Student: The target is an SCP2 domain-containing protein from Actinomycetota.

Target sequence: MATVDECRVALRKLGEQFDEVDQASRSKHVVERSISCHIRDLGVTFYGRIHHGGLGPFDDSPPAGGGPAEVKLTIGSDDLVSLVNGELDMGRAVFSGRVKIDASFGDLLRLRKLL

Starting nanobody sequence: ELQLVESGGGLVQAGGSLTVSCAASGRPLSGVDMGWSRQAPGKERELVAGIRTDGITNYADSVKGRFTISRDNAKNTLYLQMNSLKPEDTAMYYCAALGWDKDPGVPGGLAEYWGQGTQVTVSG

A model of the two together, with the target as the first chain:
């Protein structure tokens, strides 16, 4: 079981990996979206944004006046760390239910173009 | 490998209804997210409806209340029921699917599939 602080580090690394995506691809395909990451076994939720300039930063406080995030991720603490470190395959994890992604089909299609 | 073939397009008068279908083969639909996009001449492709594996649907504002997306997993087929059609609904309608896959040849683990399209023309 990873700690809350280890999950914060993992999310920061995820944002750094997103920053390495080609800028032309991000400019062409990225739409401003709110994102949340709920850590199943710790009962905490991190909040951030997807935008042309990057992903994050993630905060453990909900945005003021906001409803649910437009893209919602649910994952276990160990799985988040493994995913960011390249030790867990995203496709297998979503298929098996270890990772849950709540987003519209259109948002998934747009995000797919950045992966 | 998932393959998608649309059918059911045609000419319909304004105010009429039409259902387009997307037959899938090579992979069961129960494990994939699906949607419909359309492209009118000289315009960008527009997503009009989507349906997630858990059945949650989403619609573009321009079609909300008039179009209904559904699927029949036993027949491996996606549908778009279009009611109260308008001339501005005239477009090539494309079926799309997203399937999670861990195959190294699939970028980001999420495979994207498109059909060839079926033409819908609304006159009047």
């Amino acid at each position: 079981m990873a700690t809350v602080d280890e999950c914060r580090v993992a999310l920061r690394k995820l944002g750094e990996q997103f920053d390495e995506v080609d800028q032309a691809s991000r400019s062409k395909h990225v739409v401003e979206r709110s994102i949340s990451c709920h850590i199943r076994d710790l009962g905490v939720t991190f909040y951030g944004r997807i935008h042309h300039g990057g992903l994050g930063p993630f905060d453990d406080s909900p945005p003021a006046g906001g409803g649910p995030a437009e893209v919602k991720l649910t994952i276990g603490s160990d799985d988040l760390v493994s995913l960011v470190n390249g030790e867990l395959d995203m496709g297998r994890a979503v298929f098996s239910g270890r990772v849950k992604i709540d987003a519209s089909f259109g948002d998934l299609l747009r995000l797919r173009k950045l992966l | 490998e998932l393959q998608l073939v649309e059918s059911g397009g045609g000419l319909v008068q304004a105010g009429g209804s039409l259902t387009v279908s997307c037959a899938a083969s090579g992979r069961p639909l129960s494990g994939v997210d699906m949607g419909w996009s359309r492209q009118a001449p000289g315009k960008e492709r527009e997503l009009v409806a989507g349906i997630r594996t858990d059945g949650i649907t989403n619609y573009a504002d321009s079609v909300k209340g008039r179009f209904t997306i559904s699927r029949d997993n036993a027949k491996n087929t996606l549908y778009l029921q279009m009611n109260s059609l308008k001339p501005e609904d005239t477009a090539m309608y494309y079926c799309a699917a997203l399937g999670w896959d861990k195959d190294p040849g699939v970028p980001g683990g999420l495979a994207e599939y498109w059909g060839q399209g079926t033409q819908v023309t609304v006159s009047g």

All structures and outcomes here are computed predictions, with no experimental test behind them. What does the binder mutation L110Q do in the first trial?

Tutor: The calculation shows no clear preference, so the starting design remains the reference. Like leucine, glutamine at this CDR3 position has a backbone hydrogen bond with target R112, but its packing shifts from R112 to target G91. Binder K102 gains a salt bridge with target D89 while binder L98 loses target F105 and L109, so the changes may cancel.

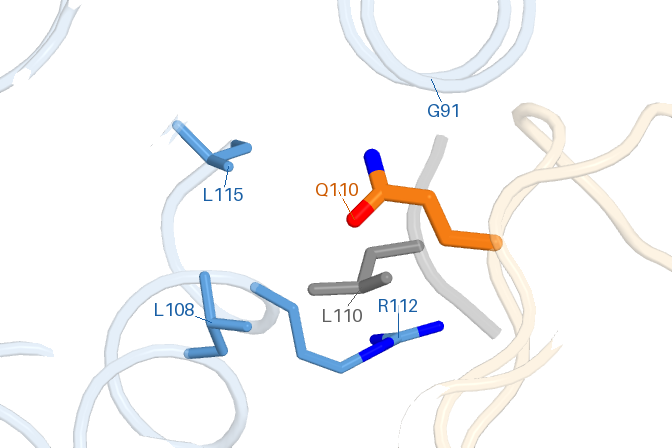
L110Q near target G91, L108, R112 and L115, with the old side chain gray, the new one orange and target residues blue. The close-ups each come from a single predicted structure, whose polar contacts are dashed; the text follows the consensus of the predictions, so the two can differ.

Student: What about A96K with W100M?

Tutor: The pair is strongly disfavored by the calculation. In the reference, binder A96 rests against target F105, and binder W100 covers target M90, G91, V94 and I101. The variant cannot be placed reliably. A charge beside the phenyl ring or loss of the broad indole could each be responsible.

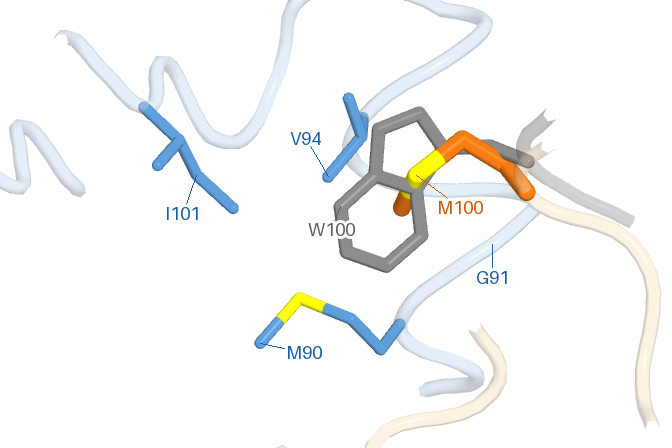
W100M overlaid on the reference pose, with target M90, G91, V94 and I101.

Student: How do M34A and I56R fare?

Tutor: They are expected to enhance affinity, and this variant becomes the reference. Binder position 34 only grazes target F105 with either side chain. In CDR2, I56 has no consistent partner, whereas arginine forms a salt bridge with target D102. That charge pair is a plausible explanation, though neither mutation is tried alone.

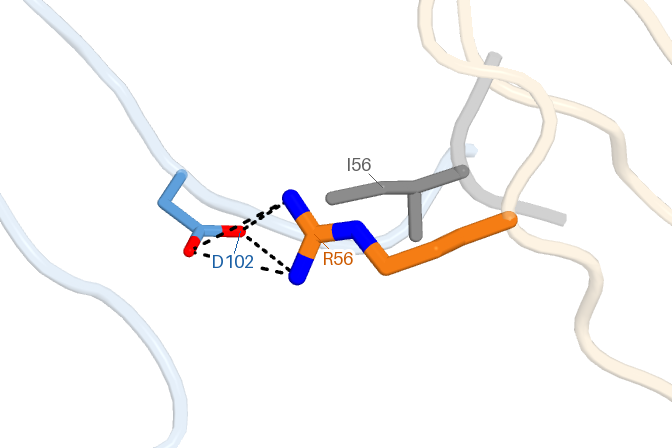
I56R with target D102.

Student: And G50V, D101G and G108Y together?

Tutor: The modelled interface deteriorates sharply, leaving no dependable pose. In the reference, binder G50 lightly touches target F105, while binder D101 and G108 skirt the region around target G91. Replacing the glycines may crowd these close approaches, and adding one at 101 may loosen CDR3.

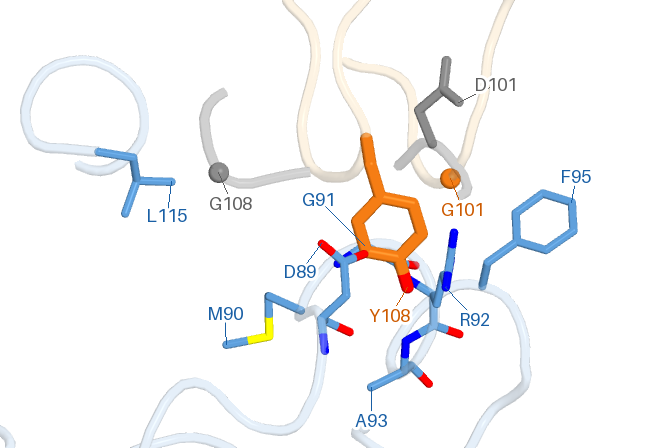
G108Y and D101G overlaid on the reference pose, near target M90, G91, R92 and L115.

Student: What happens with D101T alone?

Tutor: It is favored by the calculation and joins the reference. Threonine, like aspartate, only brushes target G91 and R92, and binder W100 loses its contact with target M90. Removing a charge may suit this part of the loop, but the contacts do not explain the gain.

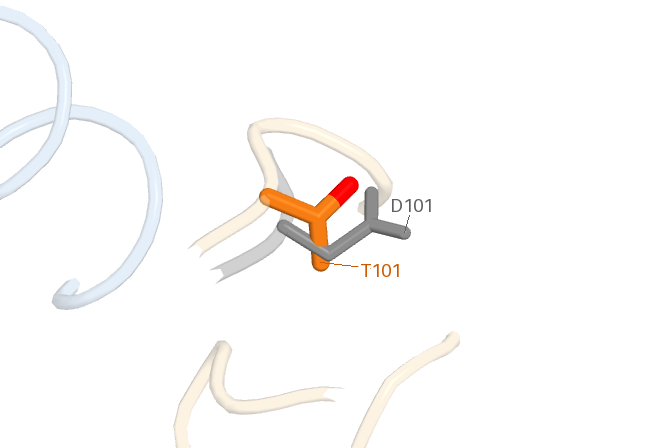
Close-up of D101T in the binder.

Student: What does the trial with A34V, T57I and K102R show?

Tutor: This set is expected to reduce affinity and is dropped. Binder position 34 still grazes target F105, 57 still lacks a partner, and 102 still meets target R92 and F95. Elsewhere, binder R52 exchanges its salt bridge with target D102 for a hydrogen bond to the target A103 backbone, which may be a poor trade.

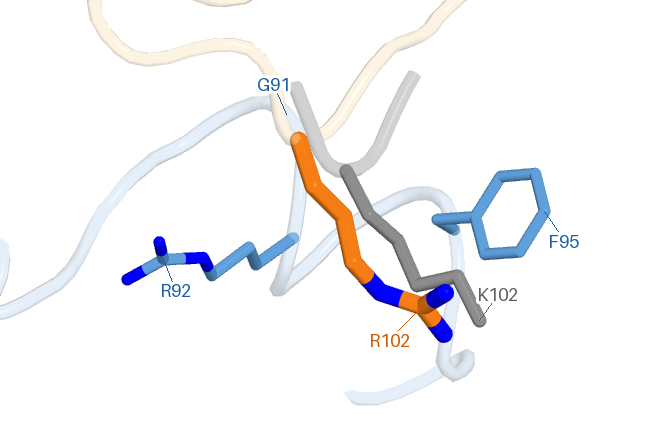
K102R with target G91, R92 and F95.

Student: How about A96F, T101Y and E112R?

Tutor: A large reduction in affinity is expected, and no trustworthy pose emerges. Binder E112 forms a salt bridge with target R112 in the reference, so reversing its charge probably brings repulsion. Phenylalanine may also be too large where binder A96 meets target F105. The tyrosine's role cannot be separated out.

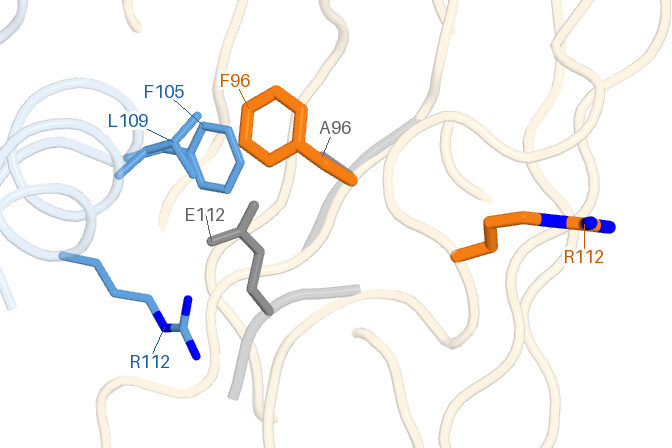
E112R and A96F overlaid on the reference pose, with target F105, L109 and R112.

Student: What comes of L98I, K102P and G105R?

Tutor: The modelled interface improves, and all three enter the reference. Binder I98 keeps leucine's contacts with target F105, L108 and L109 and adds R112. Binder P102 lies against target R92 and F95 as lysine does, while binder position 105 stays unengaged. Binder W100 and L110 both gain target L111, although binder E112 loses its salt bridge with target R112. Branched isoleucine and rigid proline may shape CDR3 to fit this largely nonpolar surface.

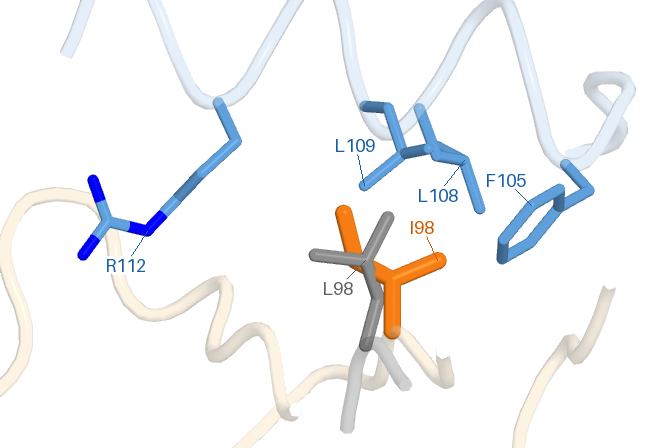
L98I with target F105, L108, L109 and R112.

Student: And V32Y, D33S and R52K?

Tutor: The calculation favors them, making this the new reference. Binder K52 preserves arginine's salt bridge with target D102 and its packing against A103 and S104. Binder S33 keeps target F105 but gives up L108, which binder W100 picks up. Binder position 32 has no lasting contact either way. A small neutral residue may suit these nonpolar neighbors better than aspartate, but no single mutation can be credited.

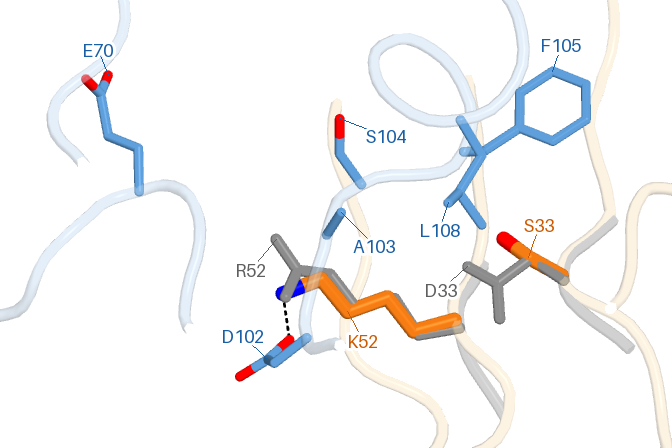
R52K and D33S near target D102, A103, S104, F105 and L108.

Student: What is the effect of G35L with T101L?

Tutor: They are heavily disfavored, and the binder's placement becomes uncertain. In the reference, binder G35 just reaches target F105, and binder T101 skims target G91, R92 and F95. Glycine may leave room for the F105 ring that leucine would fill, although the other mutation could contribute.

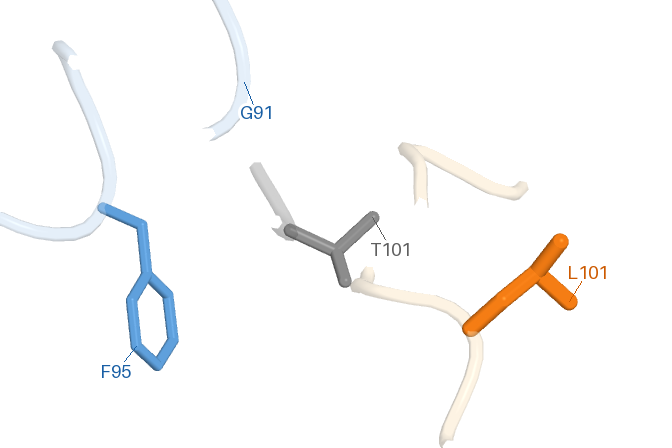
T101L overlaid on the reference pose, with target G91 and F95.

Student: And G35Y by itself?

Tutor: It is expected to reduce affinity greatly. Tyrosine makes fuller contact with target F105 and reaches L109, but binder framework residues L47 and W114 lose target G106 and L109, respectively. The ring seems to prop the surfaces apart, consistent with the leucine trial. New contacts at one residue can cost contacts around it.

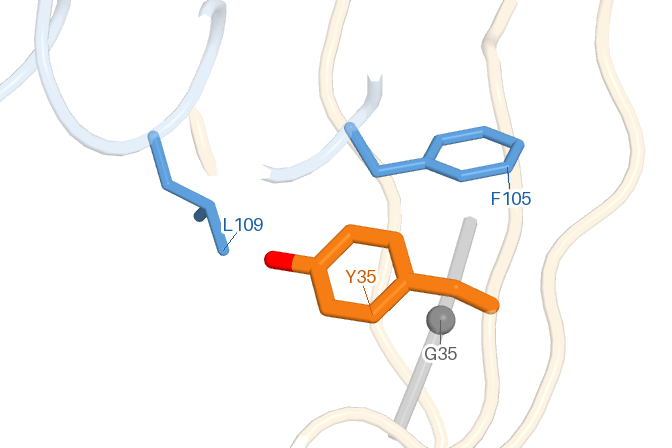
G35Y with target F105 and L109.

Student: How does T101N with L110R compare?

Tutor: The modelled interface deteriorates badly. Binder L110 nestles against target L111, R112 and L115. Arginine makes hydrogen bonds to the target backbone at L108 and L115, but loses L111 and brings a positive charge close to target R112, which may outweigh those bonds. Binder N101 retains only a glancing contact with target G91.

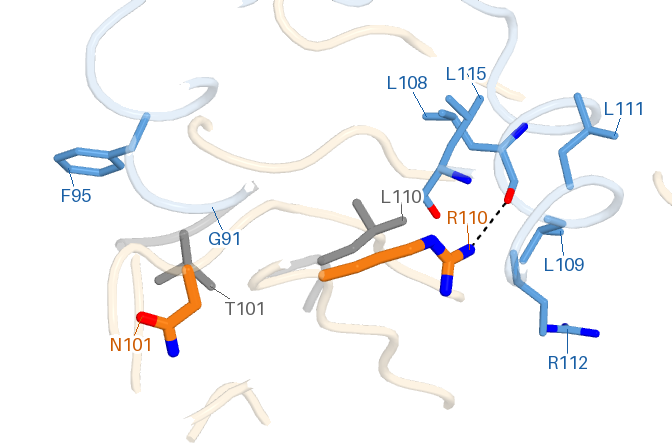
L110R and T101N near target G91, L108, L111, R112 and L115.

Student: What does K52W do?

Tutor: The calculation strongly disfavors it. Tryptophan still lies against target A103 and S104, but the salt bridges to target D102 from binder positions 52 and 56 both disappear. Binder T53 gains a hydrogen bond to that aspartate, apparently a poor substitute for positive charge.

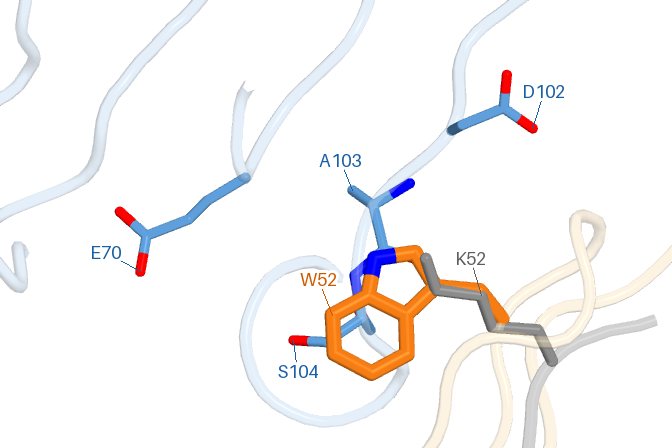
K52W with target E70, D102, A103 and S104.

Student: And P102Y?

Tutor: Affinity is expected to fall. Tyrosine meets the same target residues as proline, R92 and F95, while binder W100 trades target L108 for G91. Proline's value may therefore lie in holding the loop so that the tryptophan sits well.

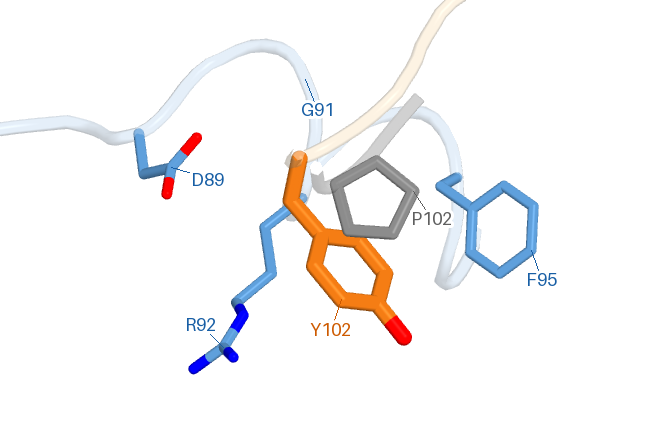
P102Y with target D89, G91, R92 and F95.

Student: What about S33K, G50D and W100I?

Tutor: This combination is strongly disfavored, with no reliable arrangement of the complex. Binder S33 and G50 both border target F105, so the mutations would put charges beside a nonpolar ring. Isoleucine also probably cannot span target V94, I101, L108 and L111 as binder W100 does. Any of these could matter.

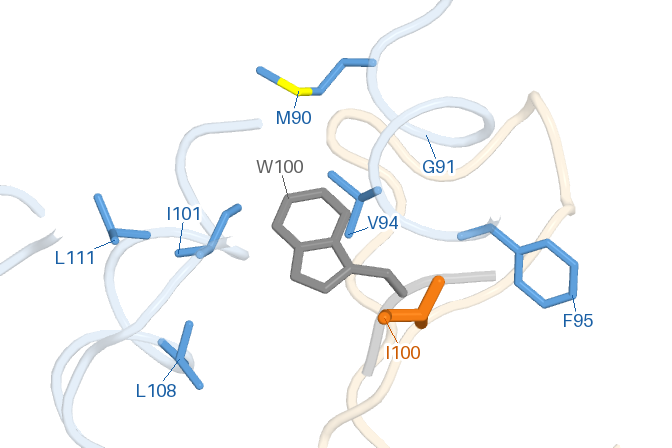
W100I near target V94, I101, L108 and L111.

Student: How do K52Q, W100F and G108N turn out?

Tutor: The modelled interface deteriorates. Binder Q52 gains a hydrogen bond to the target S104 backbone but lacks the salt bridge with D102. Binder F100 keeps target V94 and I101, exchanging L108 and L111 for M90 and G91. Binder N108 settles against target L115, which binder L110 loses. Both the missing charge and the smaller ring are plausible causes.

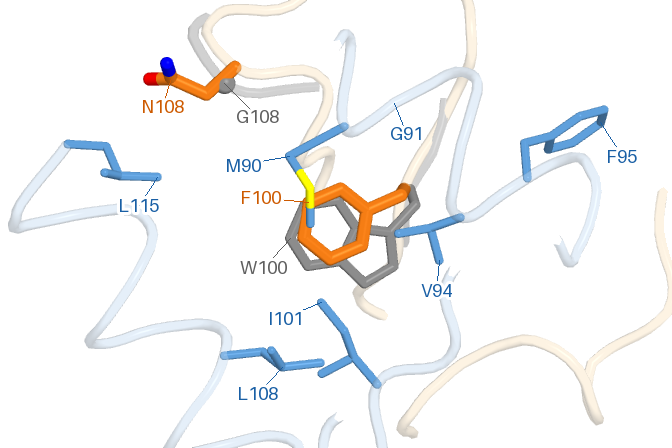
W100F and G108N near target M90, G91, V94, I101 and L115.

Student: What is predicted for G109R?

Tutor: It is expected to reduce affinity substantially. The glycine sits at the edge of target G91, and arginine finds no stable partner. Binder S33, W100 and P102 lose target F105, L111 and R92, respectively. Such scattered losses suggest that CDR3 needs glycine's small size or backbone freedom here.

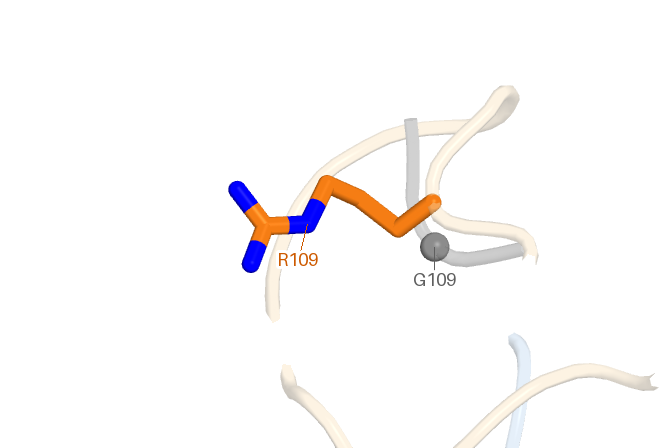
G109R, with the reference binder overlaid on the variant's pose.

Student: And I98L with P102R?

Tutor: The pair is disfavored by the calculation. Restoring leucine keeps target F105, L108 and L109 but loses R112. Arginine preserves proline's contacts with target R92 and F95, yet binder W100 loses target L108 and L111. This fits the idea that binder I98 and P102 help organize the loop, without separating their contributions.

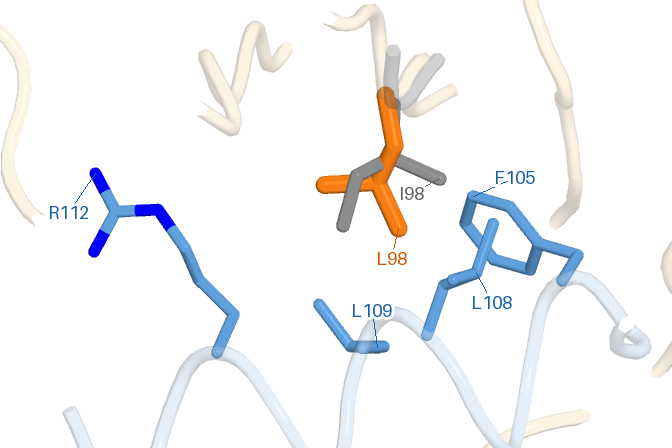
I98L with target F105, L108, L109 and R112.

Student: What happens with I98D, P102L and L110F?

Tutor: The modelled interface deteriorates severely, and the pose is unresolved. Aspartate would place a charge where binder I98 meets target F105, L108 and L109, probably a costly burial. Losing the proline and enlarging binder L110 beside target R112 may add to the penalty.

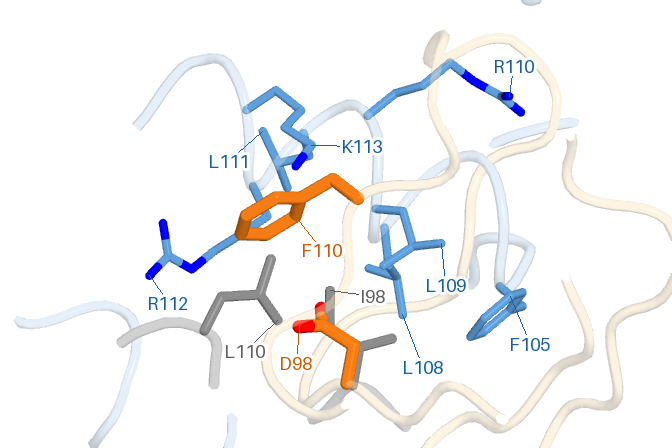
I98D and L110F overlaid on the reference pose, near target F105, L108, L109, L111 and R112.

Student: Which design ranks best overall?

Tutor: The reference established by V32Y, D33S and R52K, which also carries M34A, I56R, L98I, D101T, K102P and G105R. The calculation strongly favors it over the start and models its interface with confidence.

Its sequence: ELQLVESGGGLVQAGGSLTVSCAASGRPLSGYSAGWSRQAPGKERELVAGIKTDGRTNYADSVKGRFTISRDNAKNTLYLQMNSLKPEDTAMYYCAAIGWTPDPRVPGGLAEYWGQGTQVTVSG

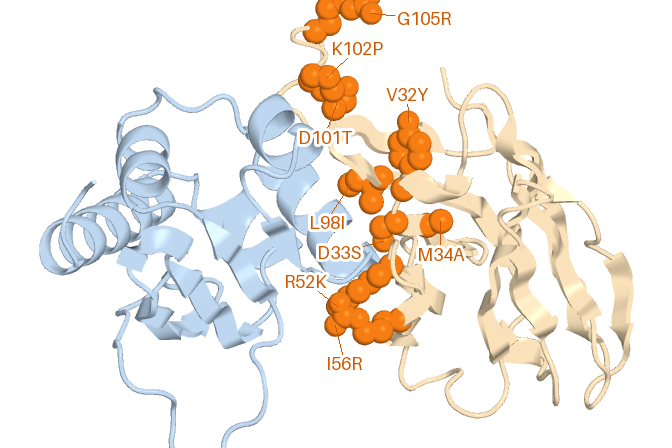
The whole final complex, with the target pale blue, the binder pale orange and side chains that differ from the start as orange spheres.

Student: So what does this target want from a binder?

Tutor: The predictions favor a close nonpolar fit around target F105, L108 and L109, supplied by binder L47, A96, I98 and W114. Small, uncharged residues at binder positions 33, 35, 50 and 96 appear to leave room for the F105 ring, though only position 35 is examined alone.

In CDR3, they favor the broad W100 ring across target V94, I101, L108 and L111, and leucine at binder position 110 against target L111, R112 and L115. Binder T101, P102 and G109 are also preferred, perhaps for the loop shape they support.

Around that core, the predictions favor complementary charges, with binder K52 and R56 facing target D102, and binder E112 near target R112 and K113. They argue against bulk or charge around target F105, positive side chains beside target R112, a smaller residue at binder position 100, and removing the positive charge at binder position 52.